Researcher: The target is a dUTPase from Bacillales, with this sequence: MNIAKLRGLQKILDNRIIKQHGLEGQNLVTNLILALQVEIAELANETRCFKHWSNKGPSERETILTEFVDGLHFILSISNQLDITIEFRCEDETEKTMVGTFNKLFYYVGEMWDTAHNYLGSKLQIADDVEIVFNLFMRLGTKHLGFAHEAIEQAYLEKNKVNHQRQDDGY

The starting design is a 70-residue minibinder: MLTVTEQALEELAAVQKMPKADQPAPMEELLEKYRGNEMFEHFARRFVRREARNGNEAFKRILRKYGLDR

Structure prediction before any mutation:
Amino acid sequence: MNIAKLRGLQKILDNRIIKQHGLEGQNLVTNLILALQVEIAELANETRCFKHWSNKGPSERETILTEFVDGLHFILSISNQLDITIEFRCEDETEKTMVGTFNKLFYYVGEMWDTAHNYLGSKLQIADDVEIVFNLFMRLGTKHLGFAHEAIEQAYLEKNKVNHQRQDDGY
Amino acid sequence: MLTVTEQALEELAAVQKMPKADQPAPMEELLEKYRGNEMFEHFARRFVRREARNGNEAFKRILRKYGLDR
Repeated sequence: MNIAKLRGLQKILDNRIIKQHGLEGQNLVTNLILALQVEIAELANETRCFKHWSNKGPSERETILTEFVDGLHFILSISNQLDITIEFRCEDETEKTMVGTFNKLFYYVGEMWDTAHNYLGSKLQIADDVEIVFNLFMRLGTKHLGFAHEAIEQAYLEKNKVNHQRQDDGY
Repeated sequence: MLTVTEQALEELAAVQKMPKADQPAPMEELLEKYRGNEMFEHFARRFVRREARNGNEAFKRILRKYGLDR
């Protein structure tokens, strides 16, 4: 999977949204971090991994993959807004359970917000925070959810087309 | 020309990019070198806590030695 390609595609879409809504020059990072947390929670809901009180199984794999890609969208948007690159790391920071990995992901997103909000000029540290979140999120998708990188990339590309169409339609 | 804080964060980032086996000794050196620098200590504490939480025994020792678990 080519991260630089996906960041480039995301930047084109993000620039369209910024222009259409008159947001040029605005710092959108805090909004994007909240949106990412919403998407992570929606993904957890579709997996139903935390619902020990229910016998209902997870949503269809396609639905789960769609929510996963929505989270990836916001991570890429954050990286572009901050003008940083992100790369795959060899470390596997997932927990033994999916629930554990979700909780750890929220913890790392909180650290990313803390850096962005309280230490905005610390570009080296915010870049590290974003890369850690990206890598743990991707490993959640590949290790716990069982998606191949190729499937994730194809789902992203399809969602990117849909998002462009929504901007064409006045969304 | 870098400020002391900018230099501290640059040196921290350099340690963070090293192979994990190589990180503990230079991390201790930086904790001593930049003692009292609040921004350095904030990010160094987060990094050491993360490494210790992820099972790195050398960083668990560093966490305790420098009181970073509080």

Where do they meet?

Modeller: The binder's third helix lies against target helices bearing Glu111, Asp114, Thr115, Gln125, Asp128, Asp129 and Ile132, and reaches loop residues Glu93, Tyr119 and Ser122. Its first helix meets Leu124 and Gln125, and its second meets Glu91. Throughout, residues numbered above 70 are the target's and the rest are the binder's. All structures and outcomes here are computed, with no binding measured.

Researcher: Taking that design as the template, what do Lys20Tyr, Arg46Lys and Arg53Ser do together?

Modeller: Predicted binding is much weaker. In the template, Lys20 forms a salt bridge with the target's Glu91, Arg46 bridges Glu111 and Asp129 and hydrogen-bonds to Thr115, and Arg53 grazes Tyr107. The variant has no reliable placement on the target. Lost charge pairing is a plausible cause, but no single swap can be blamed.

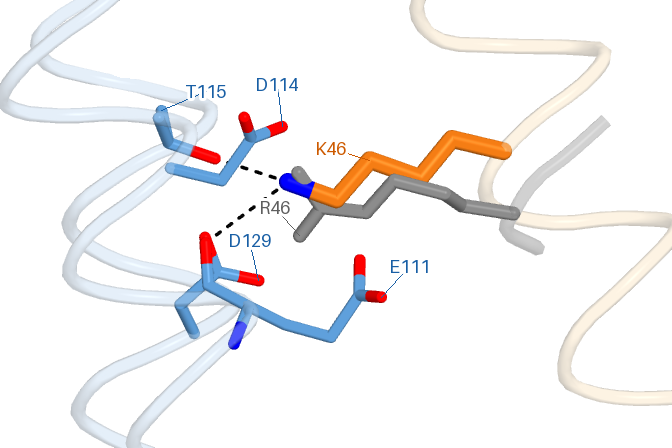
Arg46Lys near the target's Glu111, Asp114, Thr115 and Asp129, with the old side chain gray, the new one orange and target residues blue. Dashes in these pictures mark polar contacts in a single prediction; the discussion ignores those that don't recur across predictions.

Researcher: What about Phe43Leu, in the third helix?

Modeller: It weakens predicted binding. The phenylalanine ring rests against the target's Thr115, Tyr119, Ser122 and Gln125, whereas with leucine the binder's position is uncertain. Leucine is also hydrophobic, but it may lack the broad, flat face needed to cover this patch.

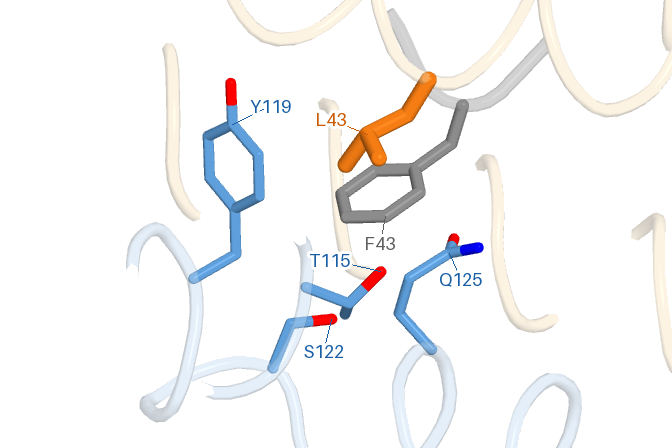
Phe43Leu beside the target's Thr115, Tyr119, Ser122 and Gln125.

Researcher: How do Lys20Glu, Arg50Met and Arg53Lys fare?

Modeller: Binding is predicted to be far weaker, with no dependable docked structure. The swaps reverse the charge facing Glu91, remove the arginine that pairs with Asp128 and lies against Ile132, and alter a glancing contact with Tyr107. Losing positive charge probably suits this acidic surface poorly, though the effects cannot be separated.

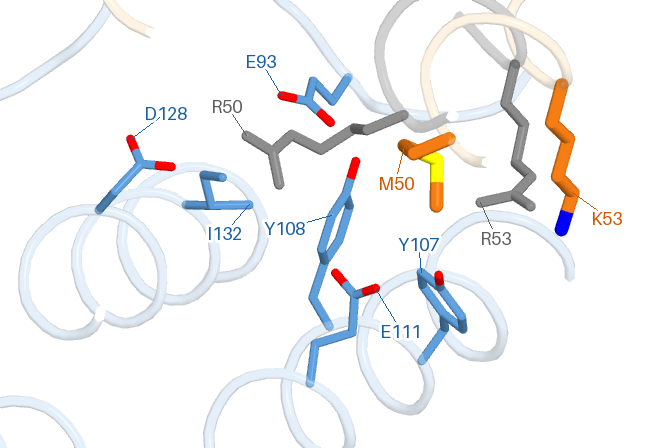
Arg50Met and Arg53Lys near the target's Tyr107, Asp128 and Ile132.

Researcher: And Arg50Ile alone?

Modeller: Weaker predicted binding, again without a settled position. Isoleucine could in principle pack against the target's Ile132, but it is shorter than arginine and cannot pair with Asp128. Hydrophobicity alone seems insufficient here.

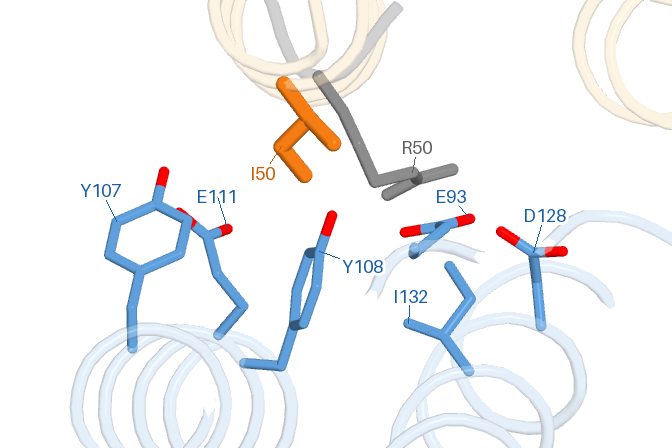
Arg50Ile near the target's Tyr108, Asp128 and Ile132.

Researcher: What happens with His42Lys, Phe43Ile and Arg53Ser?

Modeller: The prediction is weaker binding. His42 hydrogen-bonds to the target's Asp114 and leans on Tyr119, next to the Phe43 patch. Both rings go, along with Arg53, and the new contacts are too uncertain to read. This fits the Phe43Leu result, although the other swaps may contribute.

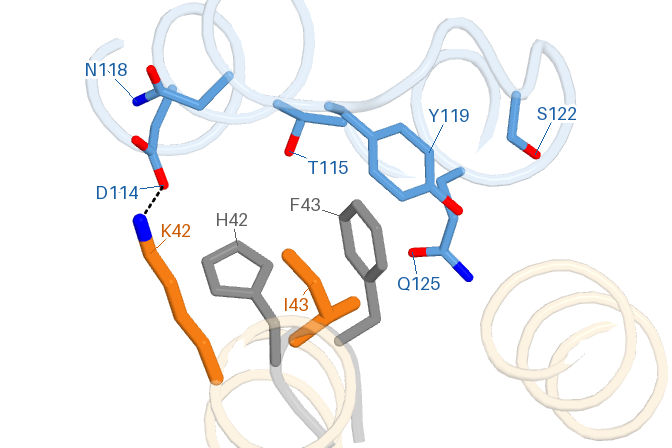
Phe43Ile and His42Lys around the target's Asp114, Thr115, Tyr119 and Gln125.

Researcher: How does Arg46Asn compare with the template?

Modeller: Its predicted binding is weaker. Arginine's long side chain ends in a charged group that can engage Glu111, Asp129 and Thr115 together. Asparagine is short and neutral, so it presumably cannot span them, and the variant finds no convincing fit.

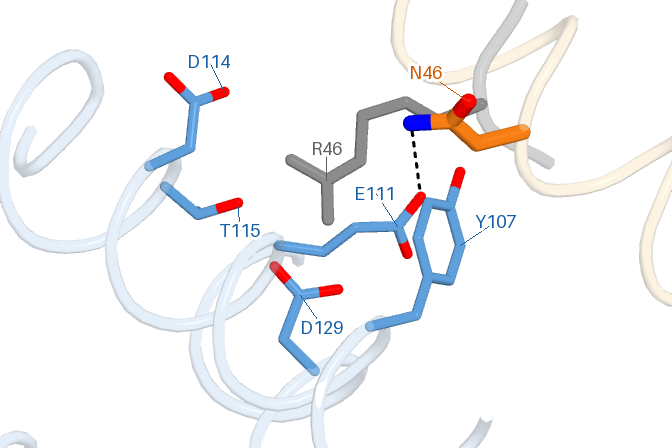
Arg46Asn among the target's Glu111, Asp114, Thr115 and Asp129.

Researcher: What does Gln16Arg do in the first helix?

Modeller: It strengthens predicted binding, and this variant becomes the template. Glutamine hydrogen-bonds to the target's Gln125, while arginine forms salt bridges with Asp128 and Glu131 and packs against Asp128 and Ile132. The binder's Leu9 also comes to rest on Gln125, with a backbone hydrogen bond. These gains apparently outweigh losing Lys20's salt bridge and bringing Arg16 and Lys17 near the target's positive Arg89.

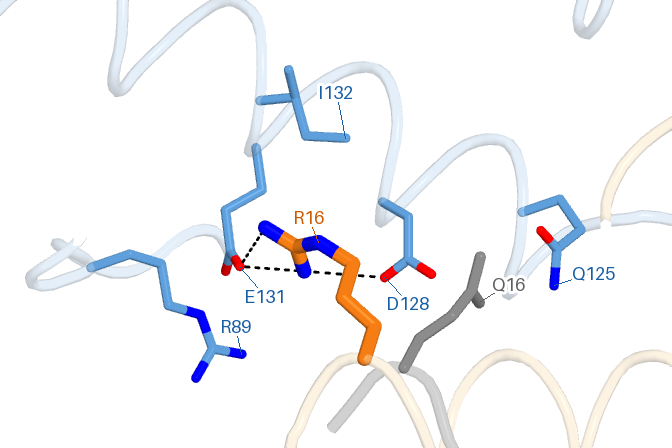
Gln16Arg with the target's Arg89, Gln125, Asp128, Glu131 and Ile132.

Researcher: And Leu9Asn on that template?

Modeller: Predicted binding is weaker. Leucine's packing and backbone hydrogen bond with Gln125 give way to faint contact with Ser122, Leu124 and Gln125. Asparagine has a backbone too, so leucine's nonpolar bulk may be what holds that part of the helix close enough to bond.

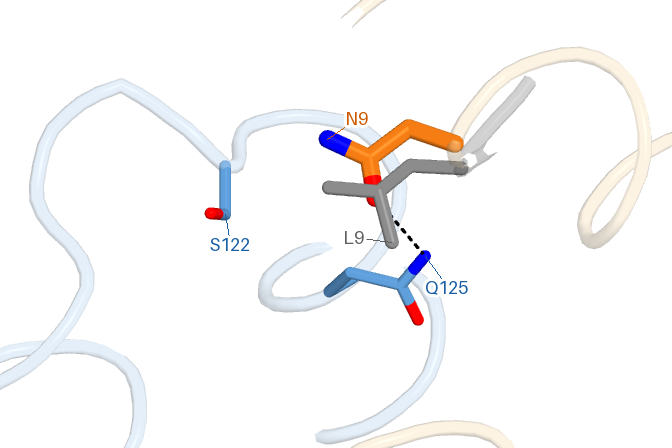
Leu9Asn next to the target's Ser122 and Gln125.

Researcher: What comes of Ala13Ser, in the same helix?

Modeller: Stronger predicted binding, so the swap joins Gln16Arg in the template. Alanine touches the target's Leu124, whereas serine hydrogen-bonds to Asp128. The hydroxyl adds little bulk and gives that carboxylate another partner, which likely repays the lost nonpolar contact.

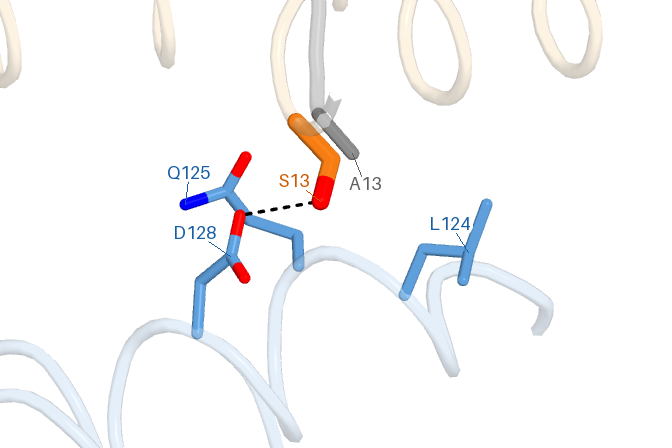
Ala13Ser near the target's Leu124, Gln125 and Asp128.

Researcher: What about Lys20Glu by itself?

Modeller: Binding is expected to be much weaker. In this template, Lys20 lies against the target's Glu91 without a salt bridge, and glutamate keeps no lasting contact at all. Repulsion between the carboxylates is a reasonable inference, so charge can matter even where no bridge appears.

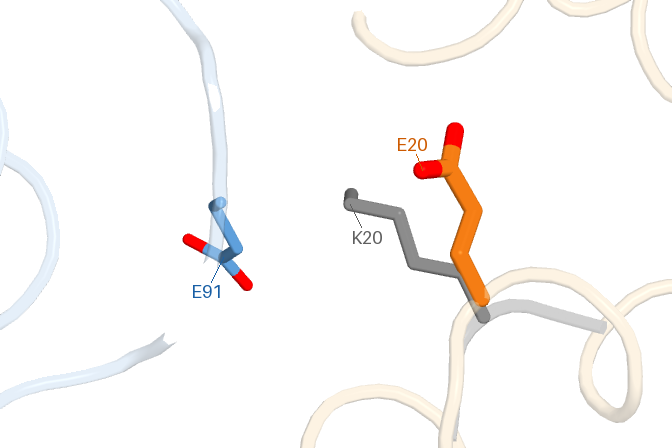
Lys20Glu with the target's Glu91.

Researcher: How do Glu10Lys, Phe43His and Arg46Leu work out together?

Modeller: They make predicted binding far weaker. Lys10 packs on the target's Leu124, as glutamate does. His43 keeps Thr115 and Gln125 but loses Tyr119. Leu46 only brushes Glu111, giving up arginine's salt bridges to Asp114 and Asp129 and its hydrogen bonds to Thr115 and the Glu111 backbone. Elsewhere, Arg16 gains a bridge to Glu91 and Arg50 leaves Glu93. Position 46 loses the most visibly, but this variant does not isolate it.

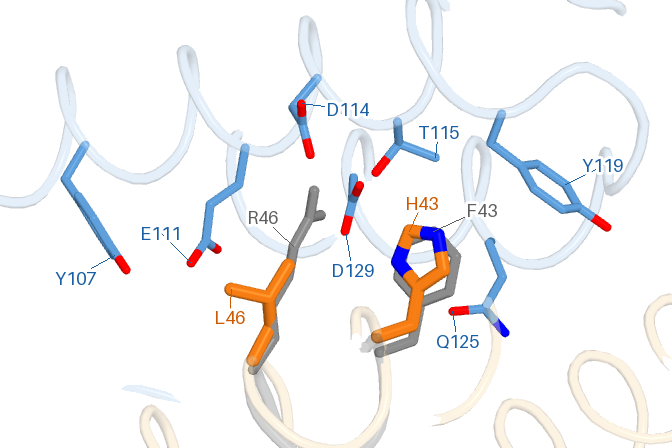
Phe43His and Arg46Leu near the target's Glu111, Asp114, Thr115, Tyr119 and Asp129.

Researcher: And Asn54Met, toward the end of the third helix?

Modeller: Predicted binding is much weaker here. Asparagine's amide can both donate and accept hydrogen bonds, and it uses them with the target's Glu93 and Lys104. Methionine still touches Glu93 but makes neither bond. That loss probably dominates, even though Lys20 regains its salt bridge with Glu91.

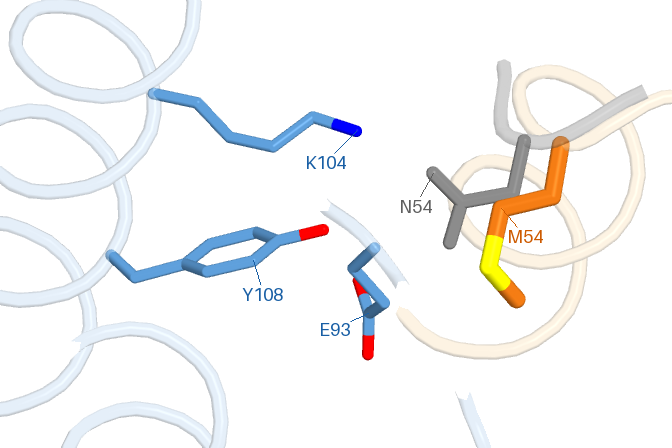
Asn54Met with the target's Glu93, Lys104 and Tyr108.

Researcher: What is the effect of Arg50Glu?

Modeller: Far weaker predicted binding. Arg50 now lies against the target's Glu93, Tyr108 and Ile132, and with glutamate the binder cannot be placed with any certainty. A shorter, negative side chain likely suits these acidic surroundings badly.

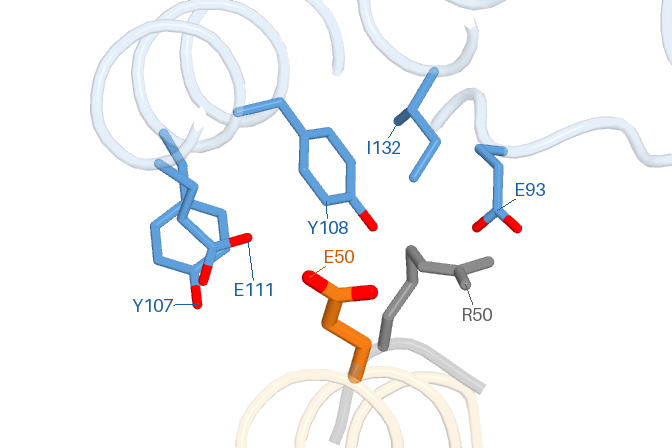
Arg50Glu near the target's Glu93, Tyr108, Glu111 and Ile132.

Researcher: What about Glu10Ala, Met39Glu and Ala44Gly?

Modeller: Predicted binding is stronger, and all three enter the template. Glu39 keeps methionine's contact with the target's Tyr119 and adds a hydrogen bond to Ser122. Ala10 only skims Leu124, position 44 has no persistent target contact before or after, and Arg50 loses touch with Glu93. The new hydrogen bond could help, as could removing a negative charge at position 10, but the credit belongs to the set.

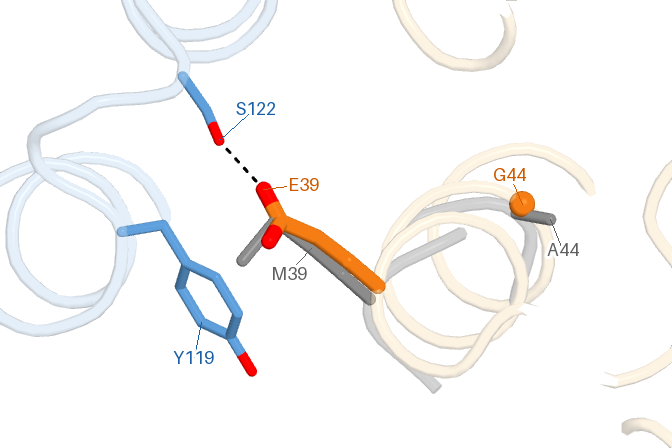
Met39Glu and Ala44Gly, with the target's Tyr119 and Ser122.

Researcher: How does Arg50Glu behave on this template?

Modeller: The model again gives much weaker binding. Arginine packs on the target's Tyr108 and Ile132. Glutamate keeps Tyr108 and even hydrogen-bonds to it, but loses Ile132 and sits near the like-charged Glu111. Nearby, Arg46 loses its bonds to Asp114 and the Glu111 backbone. The added hydrogen bond apparently cannot offset repulsion and a disturbed neighbour.

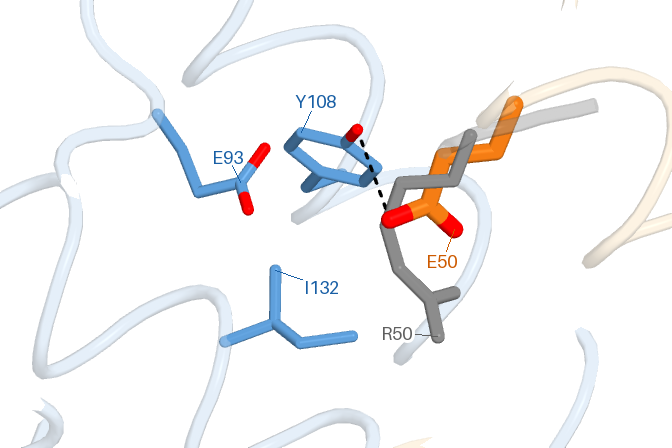
Arg50Glu beside the target's Glu93, Tyr108 and Ile132.

Researcher: And Glu51Phe, one position along?

Modeller: It leaves predicted binding far weaker. Glu51 sits near the target's Glu93, an apparently unfavorable pairing, and phenylalanine removes that while making no stable target contact. The contacts do not explain this result.

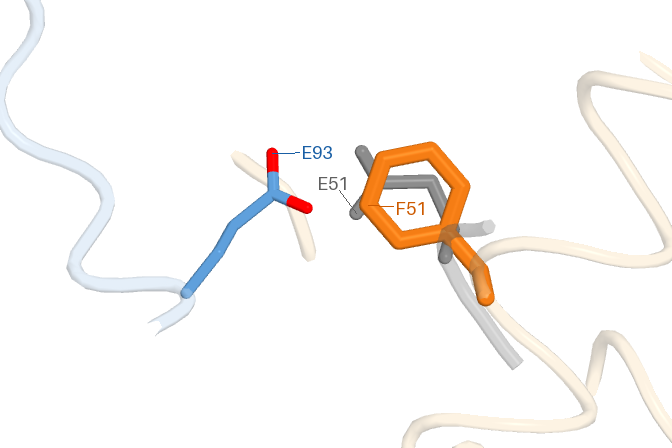
Glu51Phe with the target's Glu93.

Researcher: Which design comes out best overall?

Modeller: The template carrying Glu10Ala, Ala13Ser, Gln16Arg, Met39Glu and Ala44Gly. Its predicted binding is much stronger than the starting design's, and its interface is modelled with confidence. Its sequence is: MLTVTEQALAELSAVRKMPKADQPAPMEELLEKYRGNEEFEHFGRRFVRREARNGNEAFKRILRKYGLDR

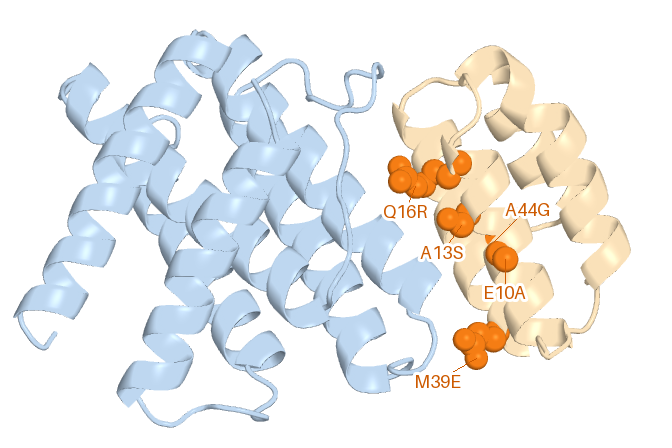
The whole final complex, with the target pale blue, the binder pale orange and side chains that differ from the start as orange spheres.

Researcher: So what does this target want from a binder?

Modeller: The predictions favor long, positive side chains facing its acidic residues: Arg46 among Glu111, Asp114 and Asp129, Arg16 at Asp128 and Glu131, and Lys20 beside Glu91. They favor arginine at 50 as well, lying along Tyr108 and Ile132.

For packing, they favor phenylalanine at 43 against Thr115, Tyr119 and Gln125, and leucine at 9 against Gln125. Small polar side chains suit position 13, where serine meets Asp128, and position 54, where asparagine links Glu93 and Lys104. Glutamate at 39 fits beside Ser122, though it is only assessed with other swaps.

The predictions argue against negative charge at 20 or 50, a shorter side chain at 46, giving up the phenyl ring at 43, and trading Asn54's hydrogen bonds for hydrophobic bulk. They also favor keeping Glu51 over phenylalanine, so removing an apparent charge conflict is no guarantee of stronger predicted binding.